# Recognition of the hydrolase TatD by a helical minibinder

The surface covered on the hydrolase TatD, from the Terrabacteria group, consisted largely of loops, in which histidines and hydrophobic side chains lay among numerous arginines. A minibinder of 64 residues rested its three helices against it.

Target sequence: MLTDTHCHLHLRQFDLDRDEVMARAEANGVTKIIEVGIDLESDKEAIVLATRHLQLYAAVGIHPHEAGKATQETWAELRSLASQPDVVAIGETGLDYYRRRSPREKQKEALRRQLTLARELKKPVILHDREAHDDLLAMLEEHGEGLAGVFHCFSGDLAMAEKCLEMGFYISIAGPVTYKSAHRLRELAHTLPLERLLLETDSPFLSPYGGRNEPANVRAVAQKIAEVRGIPWEEVARTTTKNAALLFGL

Starting binder sequence: SDDEADAVMREAVEPYQEYLEAVLDGGDLSDPSIRADQERQAGRSREEIEAEFREDLELFLMLM

Folding the sequences together gives this model.
């Protein structure tokens, strides 16, 4: 059994074949999938999908790129959505200094509010970090005490990964581990304790095979990790699924 | 560091761009995802489809 801990199946790229995508995931042993919102509209869509499909669980949050649009009404509505039983995590939240579609101050404020909300609701966080490692770690030290969570699609180095693990967070590995040029990510996948890893596709993005990604392809991520560690892929699948169940209460 | 990160970025983005172009230009119909996207686009002008694909690519770059 496999778990895909991060995807965006609500996106229109899946509108015509979403049910077939779900059937292929099941046929490939992907029995749990976390559907992740990025703004209030997609958060509601993620919840709807989670109520329609036994495999799906929702995460709700305001992505750092959407932080500049947030108002006080945003935070009140997010709390209402996040309190629903199908919502297993607060996310996607975090910092993105690579594309910075929102000012850093707005991103930090949104992150702080979502860390506070997660602590109050006793739900883990799903973190986006792009080119913002130092500020994100500082925010977690200041506002993240007692939280559990995951750095989705981890892109940091070993030193950052070790700090994340010391703070009690998981590291998620996505399709780039299969890419020819991703030597450092494969070294992380080899070196880090397997009991601190999660798997994801970030569908429809980051395909191991090119084209549109889908949750069934998380098997390729597990297989690559198993290859670099010299262990059976079923051990990677079992351990990372257990990790996801522990983190998200699945 | 930066060179490897750039190479990984290209490996992520270029196949997705090729996928979007295949949907526009009648790519491999044996690929179920290309076929589904082409069916979704039926009856729309090329300009509408291209604008939507620019949005999809921008979303990709944002959410990576």

All structures and binding effects described here came from computation rather than experiment. Each design was made from, and compared with, the best one so far, called the reference. Edited residues always belong to the binder, and their contact partners to the target.

## Helix 1 and the hydrophobic face of helix 3

The first design combined Val8His and Glu11Phe in helix 1. Val8 had rested against target Ser181 and Ala182, while Glu11 hydrogen-bonded to Ser181 and the backbone of Lys180 and Ser181. The predicted effect was strongly negative. No reliable placement of the binder emerged, so lost hydrogen bonds and crowding by the rings were only possible explanations.

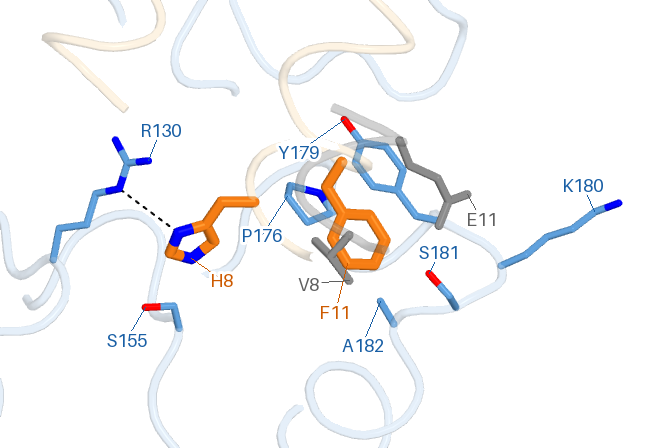
Val8His and Glu11Phe near target Tyr179 to Ala182, with old side chains gray, new ones orange and target residues blue. Here and below, any dashes link polar atoms that lie close in one sampled model; a bond that most other predictions lack is treated as absent in the text.

Asp37Asn changed a helix 2 residue that grazed target Gln13, and Phe60Leu a helix 3 residue lying against Phe205 and Leu206. This design was predicted to bind much more tightly and became the reference. Asn37 had no lasting partner, Leu60 kept Phe205, and binder Asp56 and Leu63 gained contacts with target Gln13 and His8, respectively. The smaller leucine may have let helix 3 settle better, although removing the charge at position 37 could also have contributed.

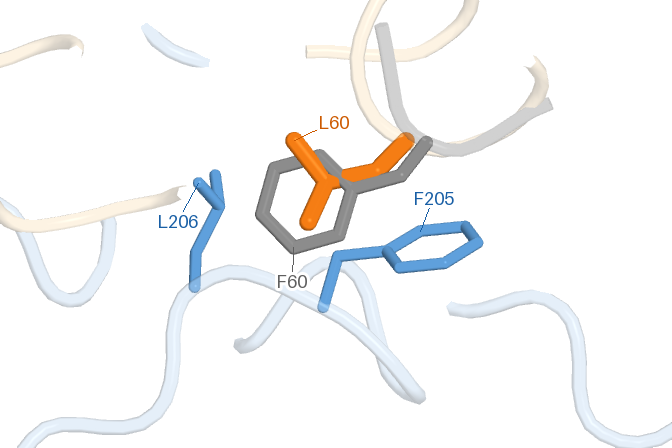
Phe60Leu beside target Phe205 and Leu206.

## Charged contacts and neighboring packing

Arg40Met was paired with Met62Trp. Arg40 had hydrogen-bonded to the backbone of target Arg12, despite their like charges, and Met62 had leaned on His65. Together the edits were expected to hurt badly. Met40 touched target Arg12, Asp15 and Leu16, while Trp62 reached His65 and Arg101 and made a backbone hydrogen bond to His63. Losing arginine's hydrogen bond or accommodating the large indole may have outweighed any relief from repulsion.

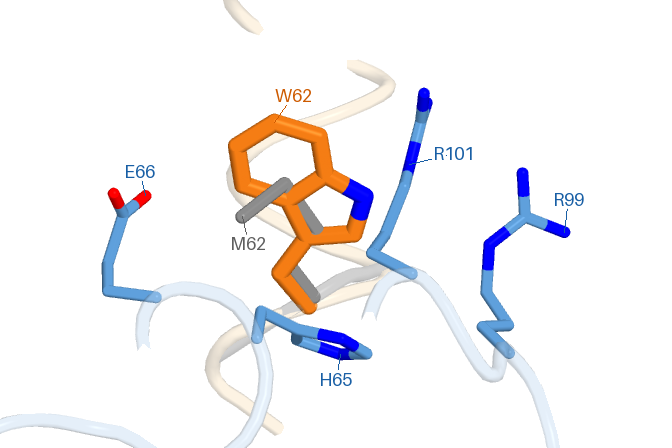
Met62Trp near target His65, Glu66, Arg99 and Arg101.

Another design joined Glu4Arg to Glu39Tyr. Glu4 had hydrogen-bonded to the backbone of target His183 and Arg184, and Glu39 had touched Leu16. It was expected to be a far weaker binder, and its position on the target was uncertain. A carboxylate suits the exposed backbone amides at the start of a helix, whereas arginine would plausibly lose those bonds and repel target Arg184.

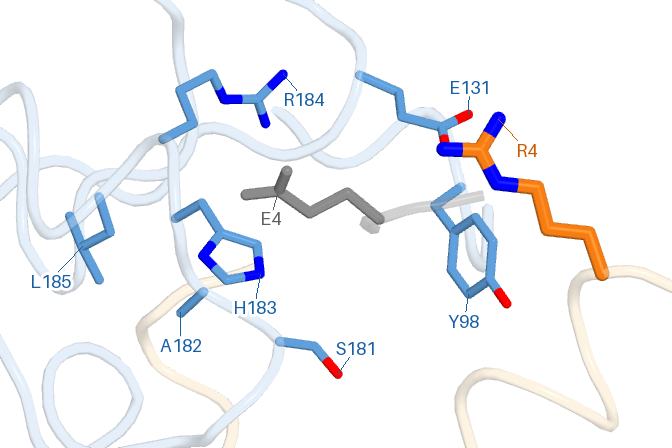
Glu4Arg, overlaid on the reference pose, near target Ser181, His183 and Arg184.

## Helix 1 along the target loops

Val8Ile enlarged the side chain beside target Ser181 and Ala182, while Tyr19Glu replaced a ring lying on Gly211 and Arg212. The pair was predicted to impair binding severely. Ile8 reached target Pro176, Tyr179 and Ala182, but Glu19 found no steady partner, and binder Ser33 also parted from Arg212. The tyrosine's packing may have mattered more than a potential charge pair, though the edits were not tested apart.

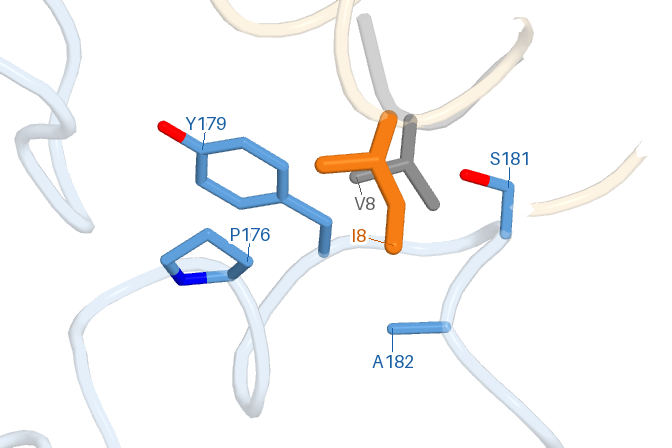
Val8Ile among target Pro176, Tyr179, Ser181 and Ala182.

Met9Ile and Pro15Gln altered a methionine touching target Tyr98 and a proline that only brushed Gly210 and Gly211. The predicted effect was positive, and both edits were carried into the new reference. Ile9 contacted target Tyr98 and Arg130, and Gln15 lay against Gly210 and hydrogen-bonded to Tyr179. Binder Asp2 also gained a salt bridge to target Arg184. Proline lacks the amide hydrogen that helices use, so its removal may have helped alongside the added contacts.

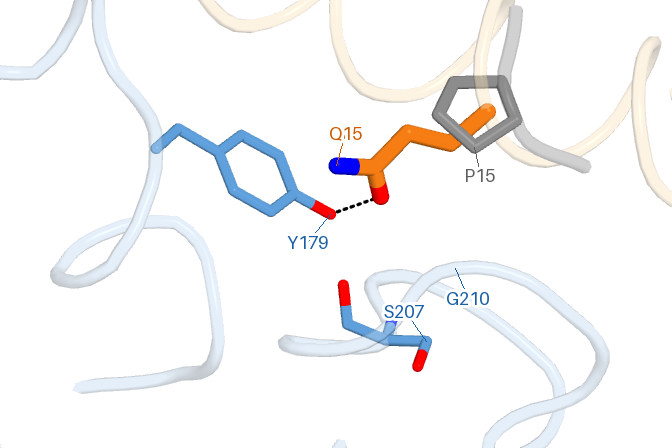
Pro15Gln near target Tyr179, Ser207 and Gly210.

## Helix 3 between target Arg12 and the histidines

Ala12Leu came with Asp56Ile. Ala12 had scarcely reached target Tyr179 and Leu206, whereas Asp56 had formed a salt bridge with Arg12 and a hydrogen bond with Gln13. The design was predicted to bind much more weakly. Leu12 now pressed on both its neighbors and Ile56 met target Gln13, Phe205 and Arg212, but the binder shifted. Lost polar anchoring, added bulk at position 12, or both probably displaced it.

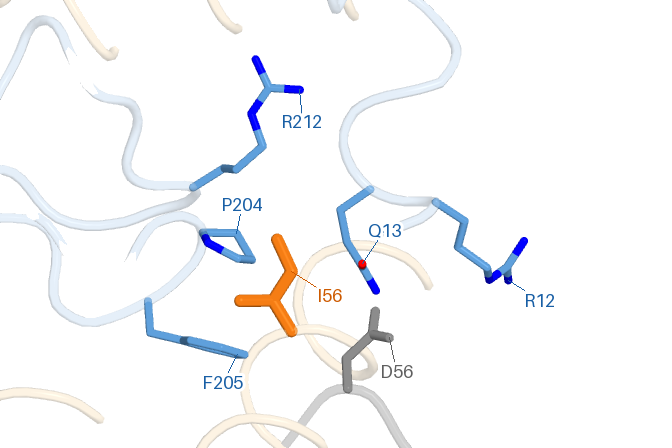
Asp56Ile with target Arg12, Gln13, Phe205 and Arg212.

Gln15His replaced the glutamine bonded to target Tyr179, and Leu60Phe restored the ring beside Phe205. A large negative effect was predicted. His15 touched Tyr179 without the hydrogen bond, Phe60 regained target Leu206, and binder Leu63 lost its backbone hydrogen bond to target His152. The result was consistent with a preference for leucine at position 60, although histidine may have shared the cost.

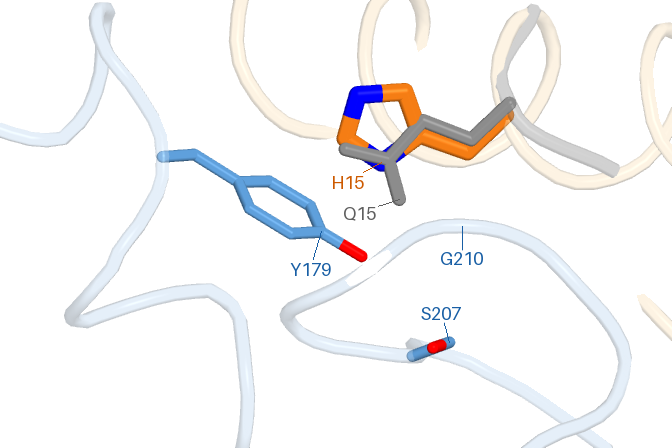
Gln15His beside target Tyr179, Ser207 and Gly210.

Glu52His and Leu60Val changed a salt-bridge partner of target Arg12 and the leucine against Phe205. These edits were expected to hurt. His52 made no persistent contact, while Val60 still touched Phe205. The lost charge pair offered the simplest explanation, though valine's shorter reach and lower helix propensity could have added to it.

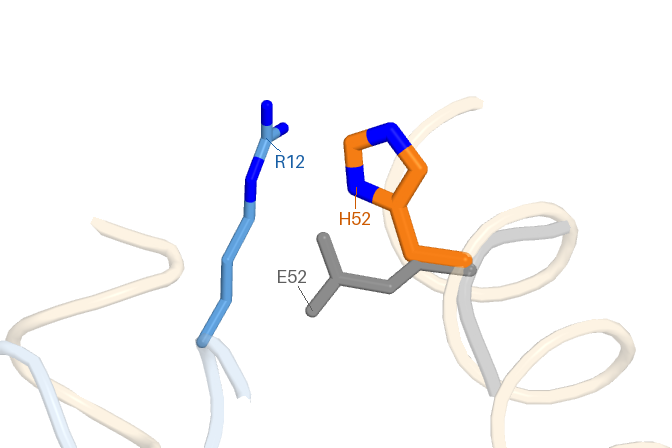
Glu52His next to target Arg12.

Gln15Tyr, at the contact with target Tyr179 and Gly210, was combined with Leu63His. Leu63 had nestled among target His8, Ile38 and His63. The outcome was a design expected to be a much weaker binder. Tyr15 kept both neighbors but lost the hydrogen bond, and the binder's new histidine bonded to target His8 while touching Ile38 and Phe205. That bond may not have repaid the cost of burying a polar ring, and tyrosine may have fitted poorly too.

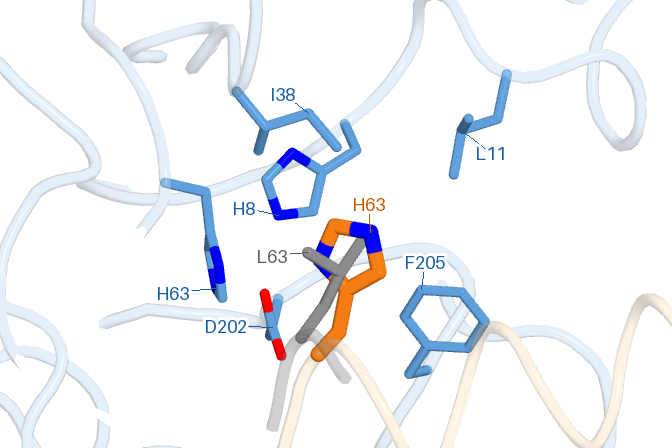
Leu63His among target His8, Ile38, His63 and Phe205.

## The binder's termini and nearby glutamates

Glu58Asp shortened a side chain that bridged target Arg99 and Arg101, and Met64Phe replaced the terminal residue resting on Leu206. Predicted binding was about the same. Asp58 kept only the Arg101 salt bridge. Phe64 added target Arg130, Cys153 and Pro176 to its contacts, including a backbone hydrogen bond to Arg130, but binder Met62 and Leu63 lost backbone hydrogen bonds. Gains and losses may have cancelled, and the reference stayed.

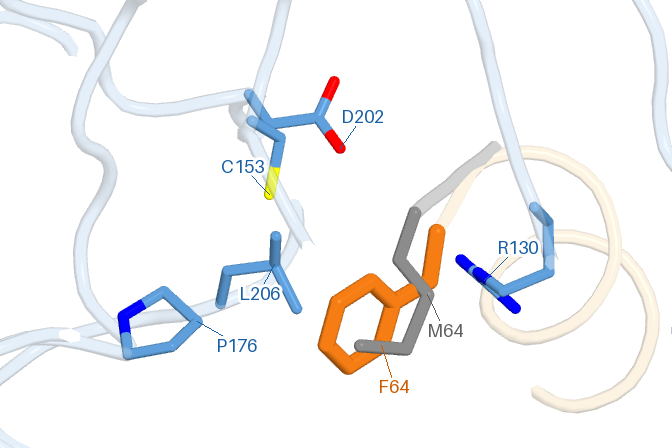
Met64Phe with target Arg130, Cys153, Pro176 and Leu206.

Met64Phe, beside target Leu206, was also paired with Gln17Arg, at a position with no regular partner. No appreciable change in binding was predicted. Arg17 remained unengaged, and Phe64 made the same wider contacts while binder Leu63 again lost its bond to target His152. The ring apparently traded one interaction for another.

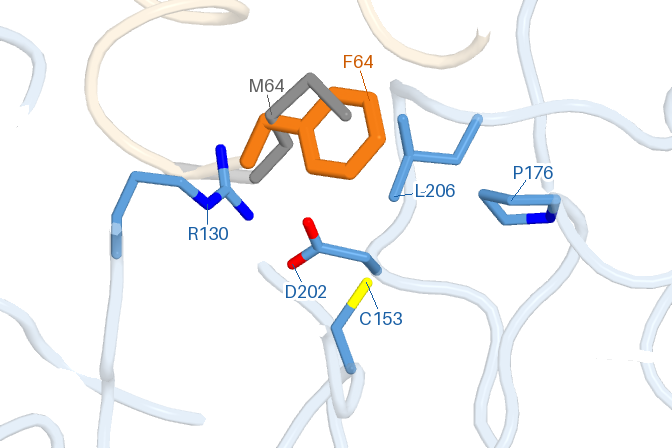
Met64Phe near target Arg130, Cys153, Asp202 and Leu206.

Glu4Asp shortened the glutamate bonded to the backbone of target His183 and Arg184, while Ile9Met reverted the residue against Tyr98 and Arg130. The predicted effect was roughly neutral. Asp4 exchanged the backbone bonds for a salt bridge with Arg184, and Met9 retained only Tyr98. This suggested that either acid could serve at position 4 and that isoleucine was not essential at position 9.

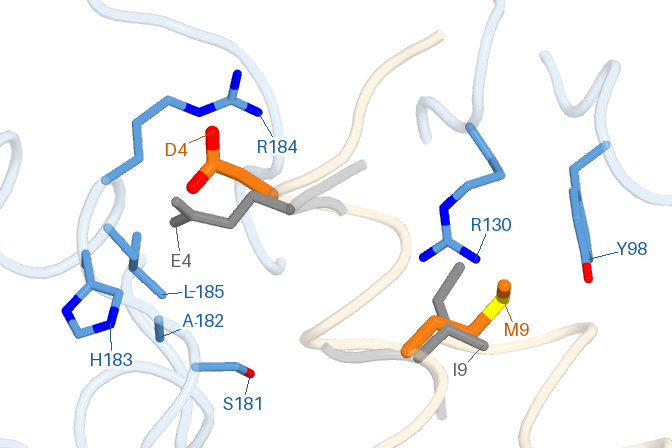
Glu4Asp and Ile9Met near target Tyr98, Arg130, His183 and Arg184.

Glu11Arg and Glu58Ile replaced two acids, the first hydrogen-bonded to target Lys180 and Ser181, the second paired with Arg99 and Arg101. They were predicted to impair binding. Arg11 kept only its contact with target Tyr179, and Ile58 hardly reached Arg101. Both sites carried positive charge, so the loss of either carboxylate could have been responsible.

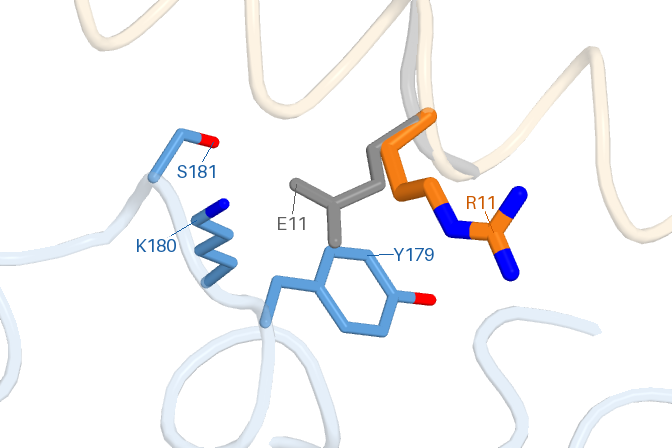
Glu11Arg beside target Tyr179, Lys180 and Ser181.

Glu21Gln neutralized a residue with no stable target contact, accompanied by Met64Phe at the Leu206 contact. The design was expected to bind about as well as the reference. Gln21 stayed free, and Phe64 once more reached target Arg130, Cys153 and Pro176 as binder Leu63 released His152. Broader packing at the terminus seemed to bring no net benefit.

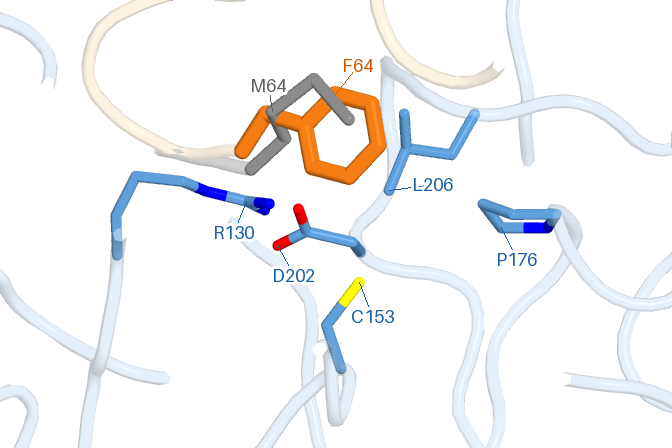
Met64Phe amid target Arg130, Cys153, Pro176 and Leu206.

## Around target Tyr179 and Gly210

Gln15Val altered the hydrogen-bonding partner of target Tyr179, and Glu58Asp the acid between Arg99 and Arg101. The edits left predicted binding essentially unchanged. Val15 simply rested on Tyr179, and Asp58 held both salt bridges this time. The glutamine's hydrogen bond therefore appeared dispensable, in keeping with the idea that removing proline had mattered more.

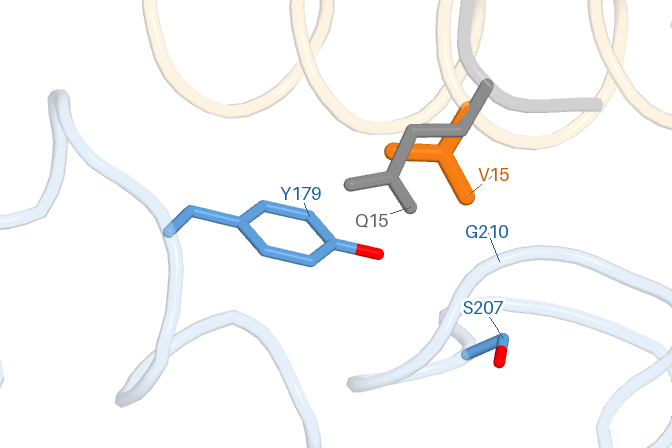
Gln15Val near target Tyr179, Ser207 and Gly210.

Ala12Arg and Leu61Phe enlarged an alanine in marginal contact with target Tyr179 and Leu206 and a leucine lying on Arg99. The pair was expected to hurt greatly. The new arginine touched Tyr179 and bonded to the backbone of target Gly211, while Phe61 kept Arg99 and added a backbone bond to Arg130. Binder Gln15, however, lost Tyr179 entirely, and binder Tyr16 lost Phe205. As with leucine earlier, bulk at position 12 may have disturbed neighboring packing.

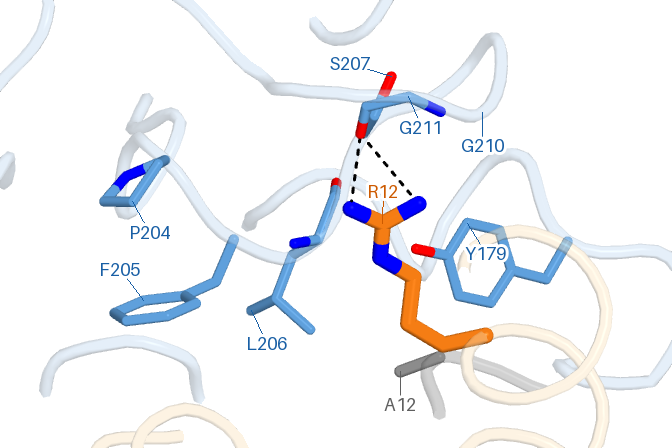
Ala12Arg among target Tyr179, Phe205, Leu206 and Gly211.

Gln15His, facing target Tyr179 and Gly210, was combined with Ser33Glu, where serine had touched Arg212. This design was predicted to bind far more weakly. His15 traded the Tyr179 hydrogen bond for one to the backbone of target Ser207. Glu33 kept Arg212 but lay near target Glu214, and binder Pro32 and Arg40 lost contacts. Repulsion may have unsettled helix 2, although a penalty from histidine could not be excluded.

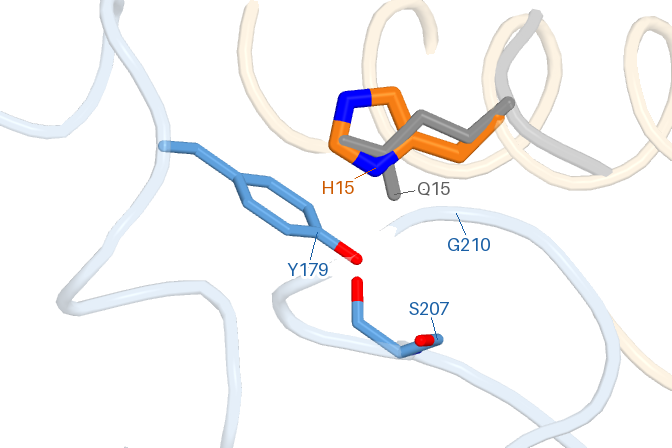
Gln15His with target Tyr179, Ser207 and Gly210.

## The interface as a whole

The best design carried Met9Ile, Pro15Gln, Asp37Asn and Phe60Leu. Its interface was modelled with confidence, and it was predicted to bind much more tightly than the starting design.

Final binder sequence: SDDEADAVIREAVEQYQEYLEAVLDGGDLSDPSIRANQERQAGRSREEIEAEFREDLELLLMLM

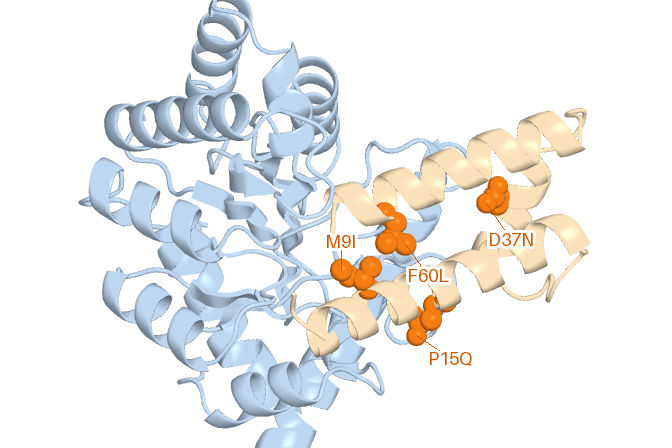
The final complex, with the target pale blue, the binder pale orange and side chains that differ from the start as orange spheres.

The predictions favored a binder whose helix 3 presented aliphatic side chains, with Leu59 and Leu60 against target Phe205 and Leu63 among target His8, Ile38 and His63. They also favored acids at binder positions 52 and 56 for target Arg12, and either acid at 58 for Arg99 and Arg101. On helix 1, the preferred pattern was an acid at 4, valine at 8, glutamate at 11, alanine at 12, glutamine or valine at 15, and tyrosine at 19. Position 64 accepted methionine or phenylalanine.

Because the edits came in pairs, individual preferences remained inferences. Within that limit, the predictions argued against removing the anchoring acids, enlarging position 12, placing aromatic rings at 15 or 60, burying a polar side chain at 63, or setting an acid at 33 beside target Glu214.